Designing a minibinder against a HicB family antitoxin

The target is a type II toxin-antitoxin system HicB family antitoxin from Chloroflexota.

Target sequence: MELEDYLAVPYVLAFETVQLPDGRWVRRAEYPELPGCYADAESAVEALDRLEVEQVRYLQERLARGEPIPVPRPPLPGRALGAQRLAFARWLVKEGKLSEQLAES

Starting binder sequence: SKEEREQIRRLIKYRTSGINLLKEAIYELKEELKKTPKSDKEKRKEIKGKIADFSDLKNYDKTQVEELKALLQ

All structures and mutation outcomes here are computed predictions, not measurements.

Is G18S, in the binder's first helix, predicted to be favourable or unfavourable for binding?

Result: Strongly favourable. The backbone of binder Gly18 hydrogen-bonds to target Gln101, whereas Ser18 bonds to target Arg85. The binder shifts, bringing its Leu11 against target Glu33 and its Tyr14 against target Val12 and Ala14. Serine adds a hydrogen-bonding group with little bulk, and both the new bond and the new placement may contribute. This variant becomes the current lead.

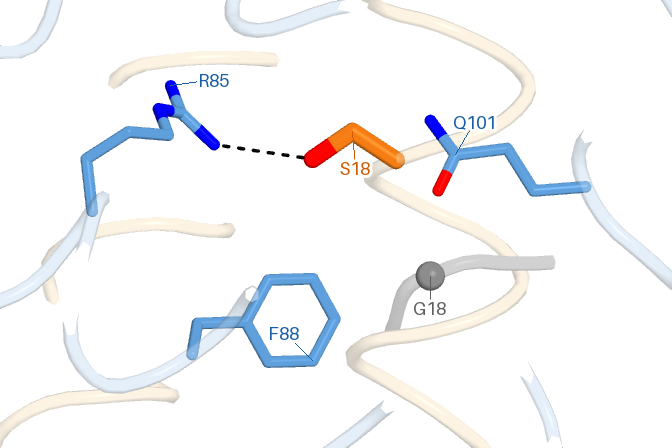
G18S with target Arg85, Phe88 and Gln101, showing the old residue in gray, the new one in orange and the target's in blue. In every panel, a dashed line is a polar contact in that particular model; the discussion ignores those that don't recur across predictions.

Does combining E6K in the first helix with D53N in the second reduce predicted binding?

Result: Yes, it reduces it. Binder position 6 has no stable contact either way. Binder Asp53 forms a salt bridge with target Arg79, which neutral asparagine replaces with hydrogen bonds to target Arg79 and Gln84. Losing the charge pair may matter, though the two mutations cannot be separated.

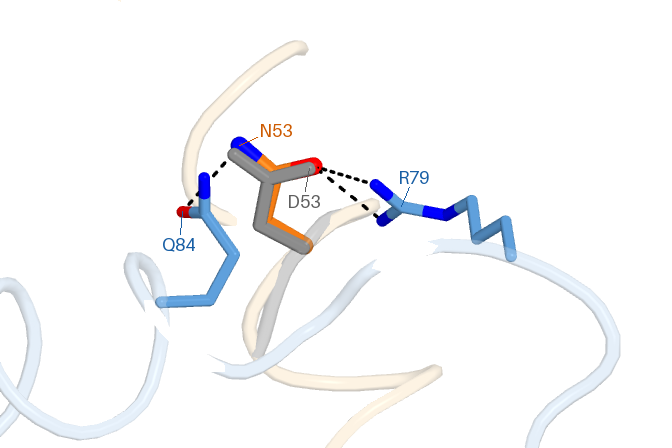
D53N with target Arg79 and Gln84.

Might the Q64E variant, altered in the second helix, be expected to bind more poorly?

Result: Yes, much poorer binding is expected. Binder Gln64 hydrogen-bonds to the backbone of target Arg73, in a loop, while glutamate simply rests against target Pro72. Glutamate has glutamine's shape but cannot donate a hydrogen bond, which plausibly explains the loss.

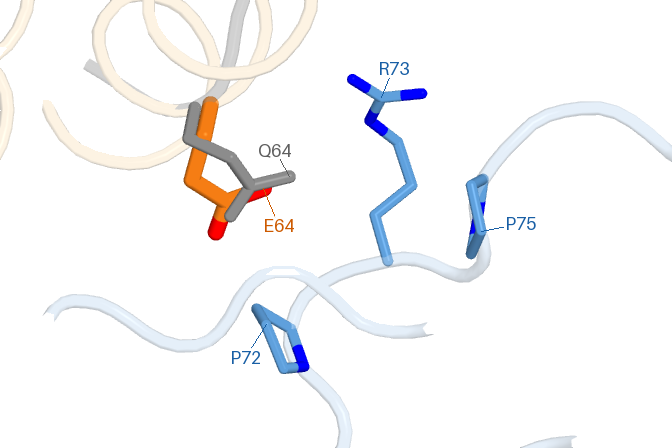
Q64E with target Pro72, Arg73 and Pro75.

Would R15Y in the first helix with F54Y in the second help or harm modelled binding?

Result: It harms it greatly. Binder Arg15 loses its salt bridge to target Glu33, and Tyr15 only grazes target Pro10 and Val12. Binder Phe54 lies against target Phe88 and Trp91, but Tyr54 meets target Leu48 in a shifted arrangement. The added hydroxyl may suit that aromatic patch poorly, although either mutation could be responsible.

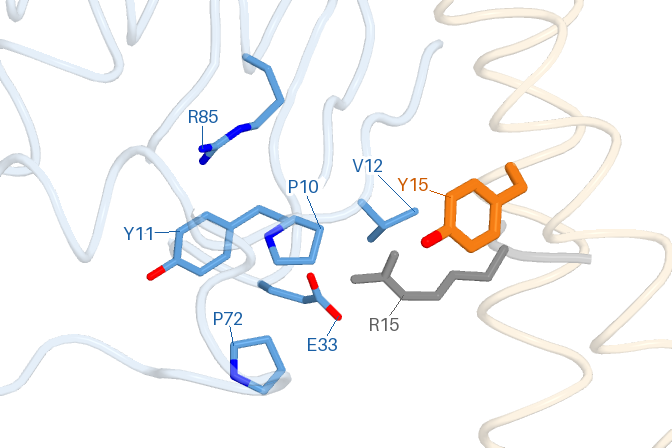
R15Y with target Pro10, Val12, Glu33 and Arg85.

Does pairing E24W in the first helix with Q64D weaken predicted binding?

Result: Yes, considerably. Binder Glu24 sits near the like charge of target Glu100, while tryptophan reaches target Trp91, Glu95 and Lys97. However, binder Glu28 loses its salt bridge to that lysine. Binder Asp64 lacks glutamine's bond to the target backbone and lies near target Glu33, so repulsion may add to the cost.

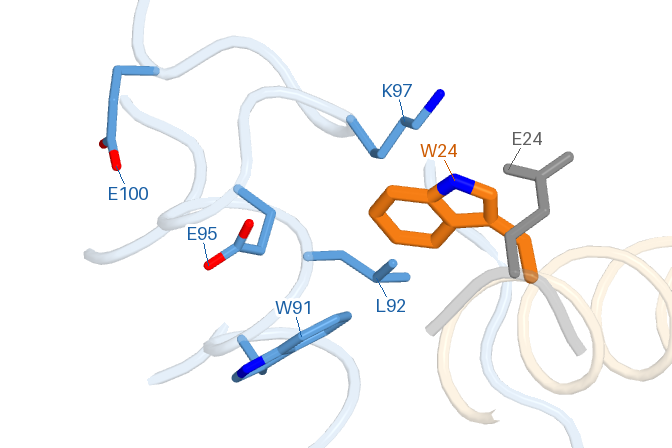
E24W with target Trp91, Glu95, Lys97 and Glu100.

Should we expect poorer binding from S17K in the first helix plus E67D in the second?

Result: Yes, much poorer binding is expected. Binder position 17 only brushes target Gln101 with either side chain. Binder Glu67 forms a salt bridge with target Arg73, which Asp67 hardly reaches. The charge is unchanged, so the shorter side chain is a possible cause.

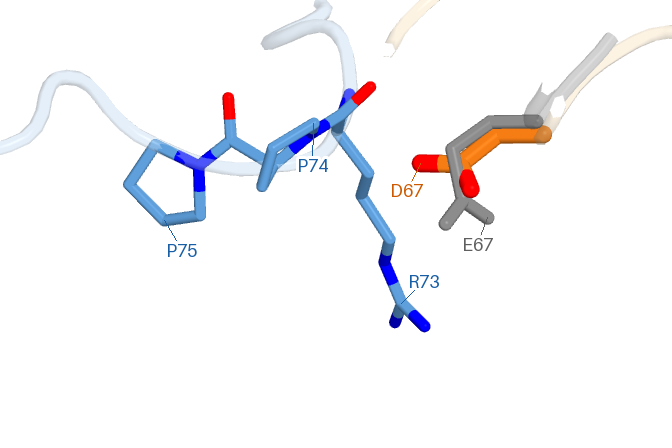
E67D with target Arg73, Pro74 and Pro75.

Is R15S with L71I, near the end of the second helix, favourable or unfavourable for predicted binding?

Result: Very unfavourable. Binder Ser15 cannot replace arginine's salt bridge to target Glu33 and scarcely meets target Val12. Binder Ile71 loses leucine's contact with target Arg73. The bond from binder Ser18 to target Arg85 also disappears, so the damage may extend beyond the mutated sites.

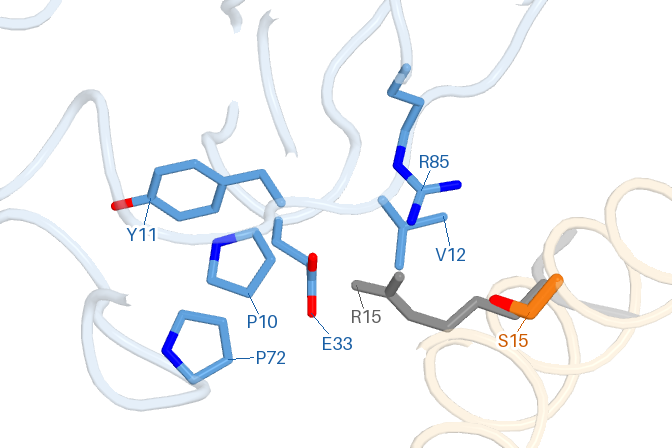
R15S with target Val12, Glu33 and Arg85.

Do D56K and Q64E, both in the second helix, reduce computed binding?

Result: Yes, sharply. Binder Asp56 pairs with target Arg79 and touches target Leu81, whereas lysine, positive like the arginine, makes little contact with either. Binder Asp53 loses its bridge to that arginine too. Binder Glu64 now bridges to target Arg73 but also approaches negative target Glu33. Since Q64E is costly alone, the lysine's share is unclear.

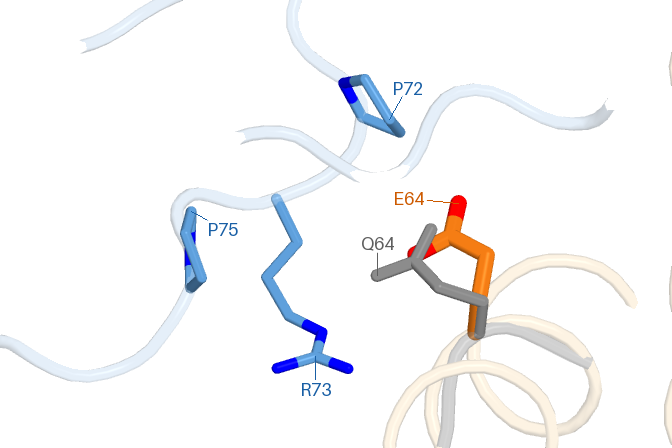
Q64E with target Pro72, Arg73 and Pro75.

Might A25Y in the first helix with Y60M in the second be expected to weaken binding?

Result: Yes, far weaker binding is expected. The variant cannot be placed reliably on the target. In the current lead, binder Ala25 sits against target Trp91, and binder Tyr60 against target Pro10, Leu76 and Pro77. Crowding at the first site or losing the ring at the second could be responsible.

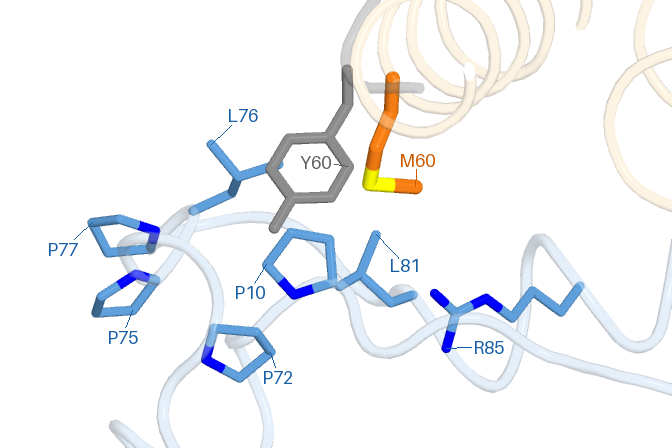
Y60M with target Pro10, Leu76, Pro77 and Leu81.

Are the neighbouring mutations Y14L and R15Y predicted to favour or disfavour binding?

Result: They disfavour it. Binder Leu14 keeps tyrosine's contacts with target Val12 and Ala14 but misses target Pro32. Binder Tyr15 stays against target Val12 and replaces the salt bridge to target Glu33 with a hydrogen bond. A smaller packing surface and a lost charge pair may both count.

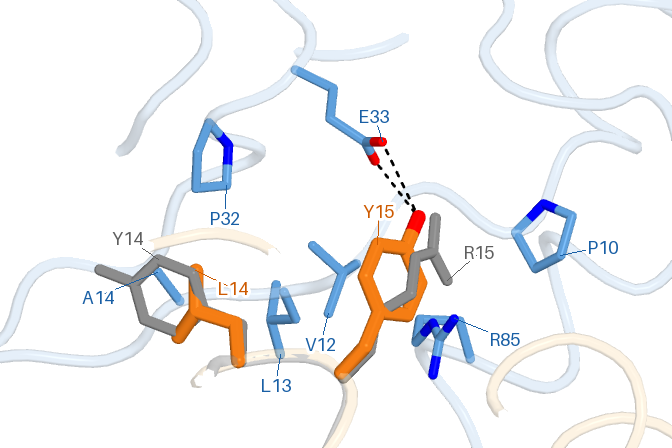
Y14L and R15Y with target Val12, Ala14, Pro32 and Glu33.

Does Y60R alone reduce predicted binding?

Result: Yes, severely. No dependable bound arrangement emerges, so the arginine's contacts are unknown. Binder Tyr60 lays a broad ring against target Pro10, Leu76 and Pro77, and a flexible, charged side chain is probably a poor match for these nonpolar loop residues.

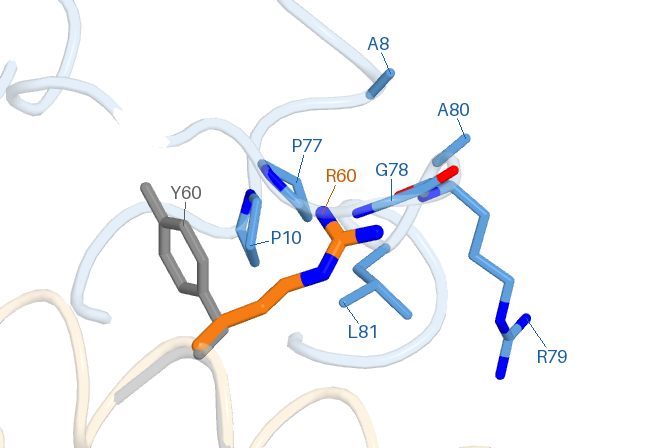
Y60R laid onto the earlier design's pose, with target Pro10, Pro77, Arg79 and Leu81.

Might a variant with L21E in the first helix and D53N be expected to bind more poorly?

Result: Yes, much poorer binding is expected, and its position on the target is uncertain. In the current lead, binder Leu21 nestles against target Phe88, Leu92 and Gln101. Putting a charge on this largely hydrophobic surface is probably costly, while D53N also removes the charge that pairs with target Arg79.

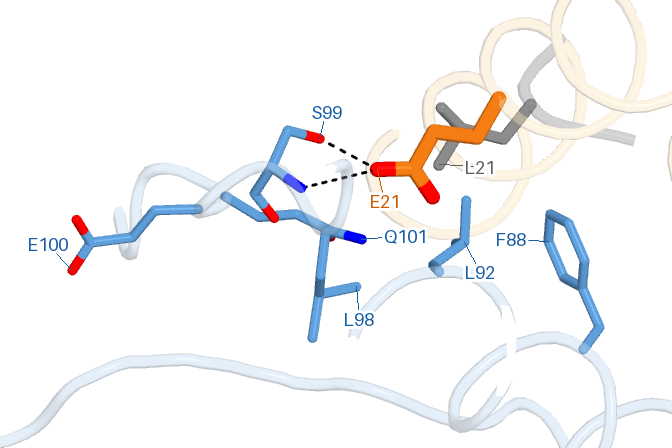
L21E with target Phe88, Leu92 and Gln101.

Is R15Y together with D53N favourable or unfavourable for modelled binding?

Result: Neither; it looks neutral. The binder shifts, and its Tyr15 hydrogen-bonds to target Arg73 in place of arginine's bridge to target Glu33. Binder Tyr14 gains a bond to the backbone of target Leu13, while binder Asn53 touches target Gln84 without bridging to target Arg79. Gains and losses may cancel, and the current lead still carries only G18S.

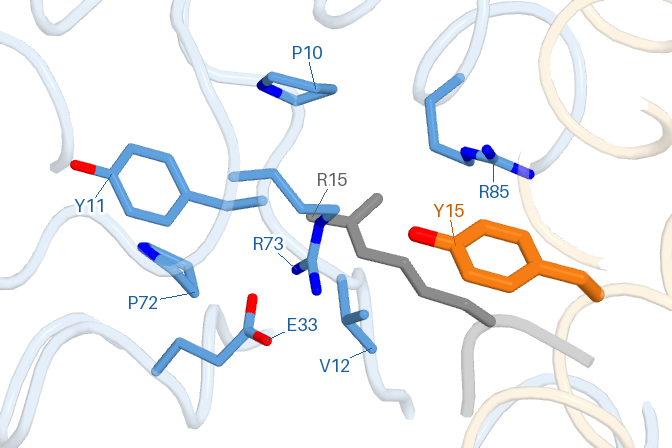
R15Y with target Val12, Glu33, Arg73 and Arg85.

Does R15Y with A52R, in the second helix, reduce predicted binding?

Result: No, it increases it. The binder again shifts so that its Tyr15 bonds to target Arg73 and its Tyr14 to the backbone of target Leu13. Replacing binder Arg15 also removes a positive charge near target Arg85. Binder Ala52 only grazes target Arg79, and Arg52 has no lasting contact, so contacts do not explain its role. The effect of R15Y seems to depend on its partner, and neither mutation can take sole credit. Both join G18S in the current lead.

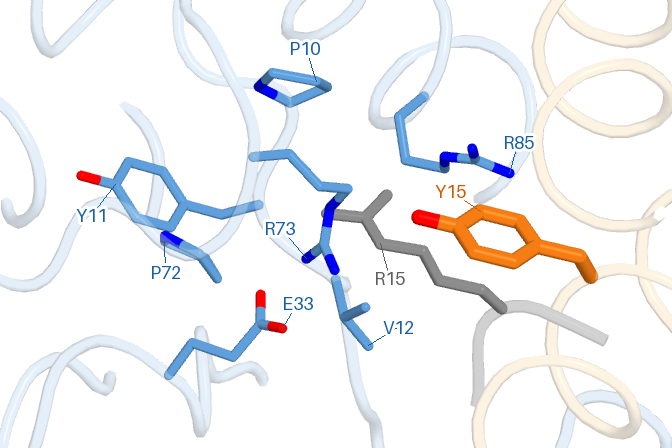
R15Y with target Val12, Glu33, Arg73 and Arg85.

Would you expect poorer binding from L21K and A25R, a turn apart on the first helix?

Result: Yes, far poorer binding is expected. Binder Lys21 still meets target Phe88 and Leu92, and binder Arg25 still meets target Trp91, but binder Phe54 loses that tryptophan. Keeping the same neighbours is apparently not enough when long, charged side chains replace nonpolar ones on a hydrophobic face.

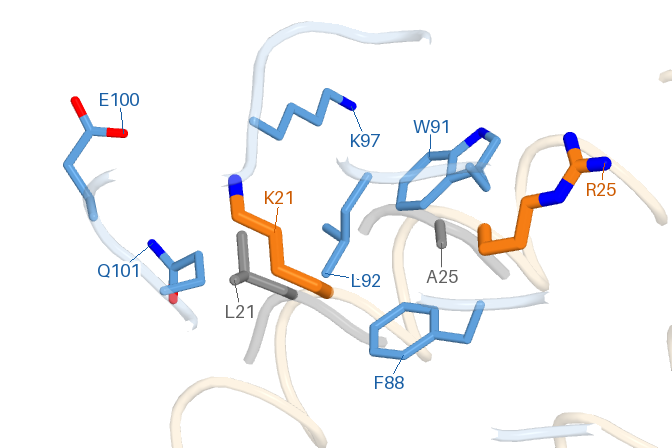
L21K and A25R with target Phe88, Trp91 and Leu92.

Are R10K and Y15E, both in the first helix, favourable or unfavourable for predicted binding?

Result: Strongly unfavourable. Binder Arg10 forms a salt bridge with target Glu104, which lysine fails to keep despite its matching charge. Binder Glu15 touches target Val12 instead of bonding to target Arg73, and binder Tyr14 loses its bond to target Leu13. Any of these lost polar links could contribute.

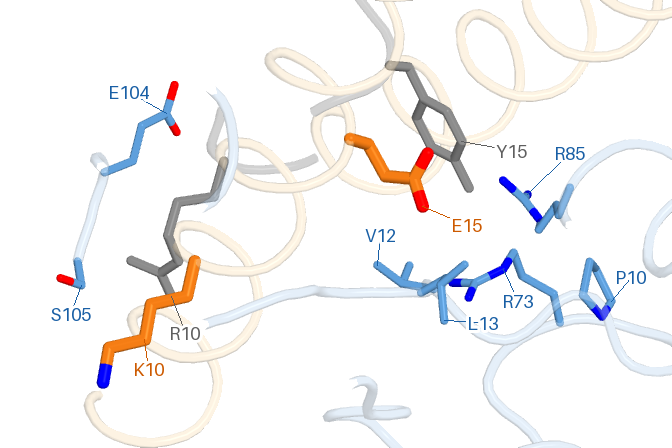
R10K and Y15E with target Val12, Leu13, Arg73 and Glu104.

Does combining D56W with Q64Y lower computed binding?

Result: Yes, by a wide margin. In the current lead, binder Asp56 only skims target Arg79 and Gln84, and binder Gln64 skims target Arg73. Large aromatic rings may not fit at these edges, but the variant has no reliable placement from which to tell.

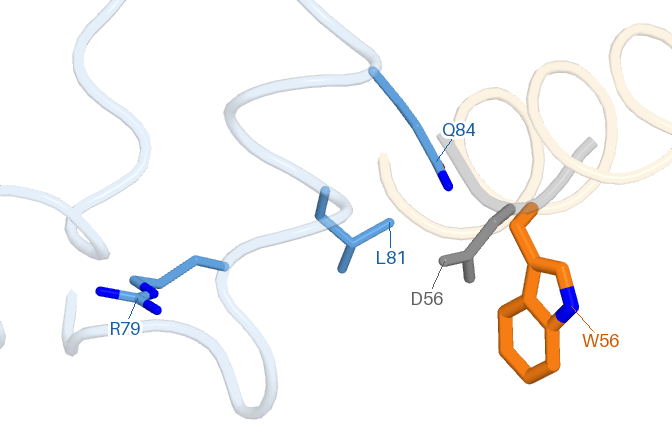
D56W with target Arg79, Leu81 and Gln84.

Might the Y14V variant be expected to bind the target more poorly?

Result: Yes, much poorer binding is expected. Binder Tyr14 rests on target Val12 and hydrogen-bonds to the backbone of target Leu13. Valine touches target Val12 and Ala14, but its side chain cannot make that bond. The binder shifts, separating its Tyr15 from target Arg73 and its Leu21 from target Phe88, which suggests that Tyr14 helps position the whole helix.

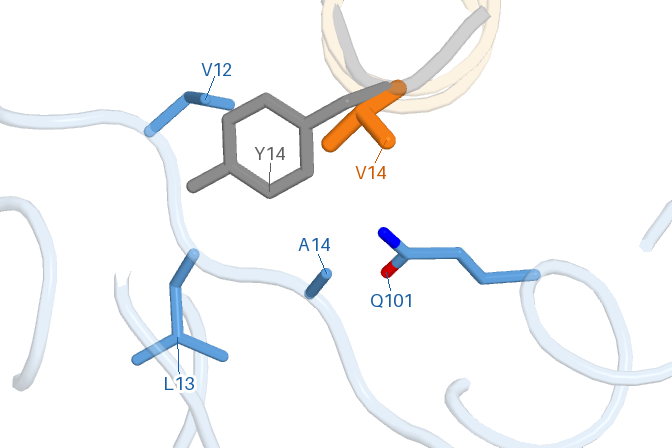
Y14V with target Val12, Leu13 and Ala14, the old binder laid onto the new pose.

The best design overall carries R15Y, G18S and A52R. It is predicted to bind far better than the starting design, with a confidently modelled interface.

Final binder sequence: SKEEREQIRRLIKYYTSSINLLKEAIYELKEELKKTPKSDKEKRKEIKGKIRDFSDLKNYDKTQVEELKALLQ

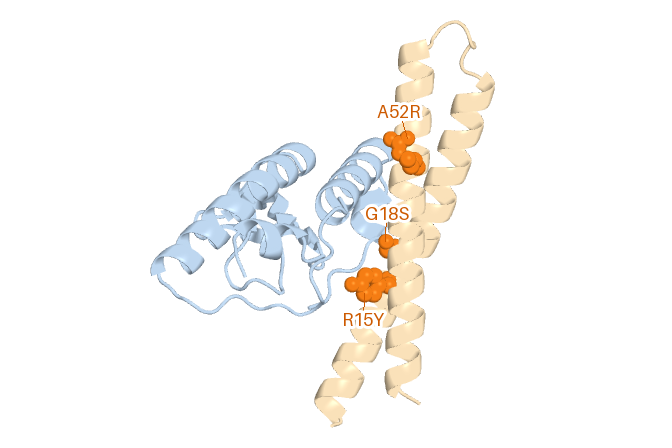
The final complex, with the target pale blue, the binder pale orange and the side chains changed by R15Y, G18S and A52R as orange spheres.

The predictions favour a nonpolar centre against the target's helical face around Phe88, Trp91 and Leu92, supplied by binder Leu21, Leu22, Phe54, Leu57 and a small Ala25. They also favour an aromatic ring at binder position 60, against target Pro10, Leu76 and Leu81.

Around that centre, they favour well-placed polar groups. Single mutations support a small serine at binder position 18, bonding to target Arg85, and a tyrosine at 14, reaching the backbone of target Leu13. Binder Tyr15 bonds to target Arg73, but improves the prediction only alongside A52R among the pairs tried. Salt bridges join binder Arg10 to target Glu104, binder Glu24 and Glu28 to target Lys97, and binder Asp61 to target Arg85.

The predictions argue most directly against valine at binder position 14, arginine at 60 and glutamate in place of Gln64. Paired mutations also suggest avoiding charge at 21, bulk at 25 and the loss of aspartate at 53 or 56. Even similar side chains need care, because reach and hydrogen-bond donation appear to matter alongside charge.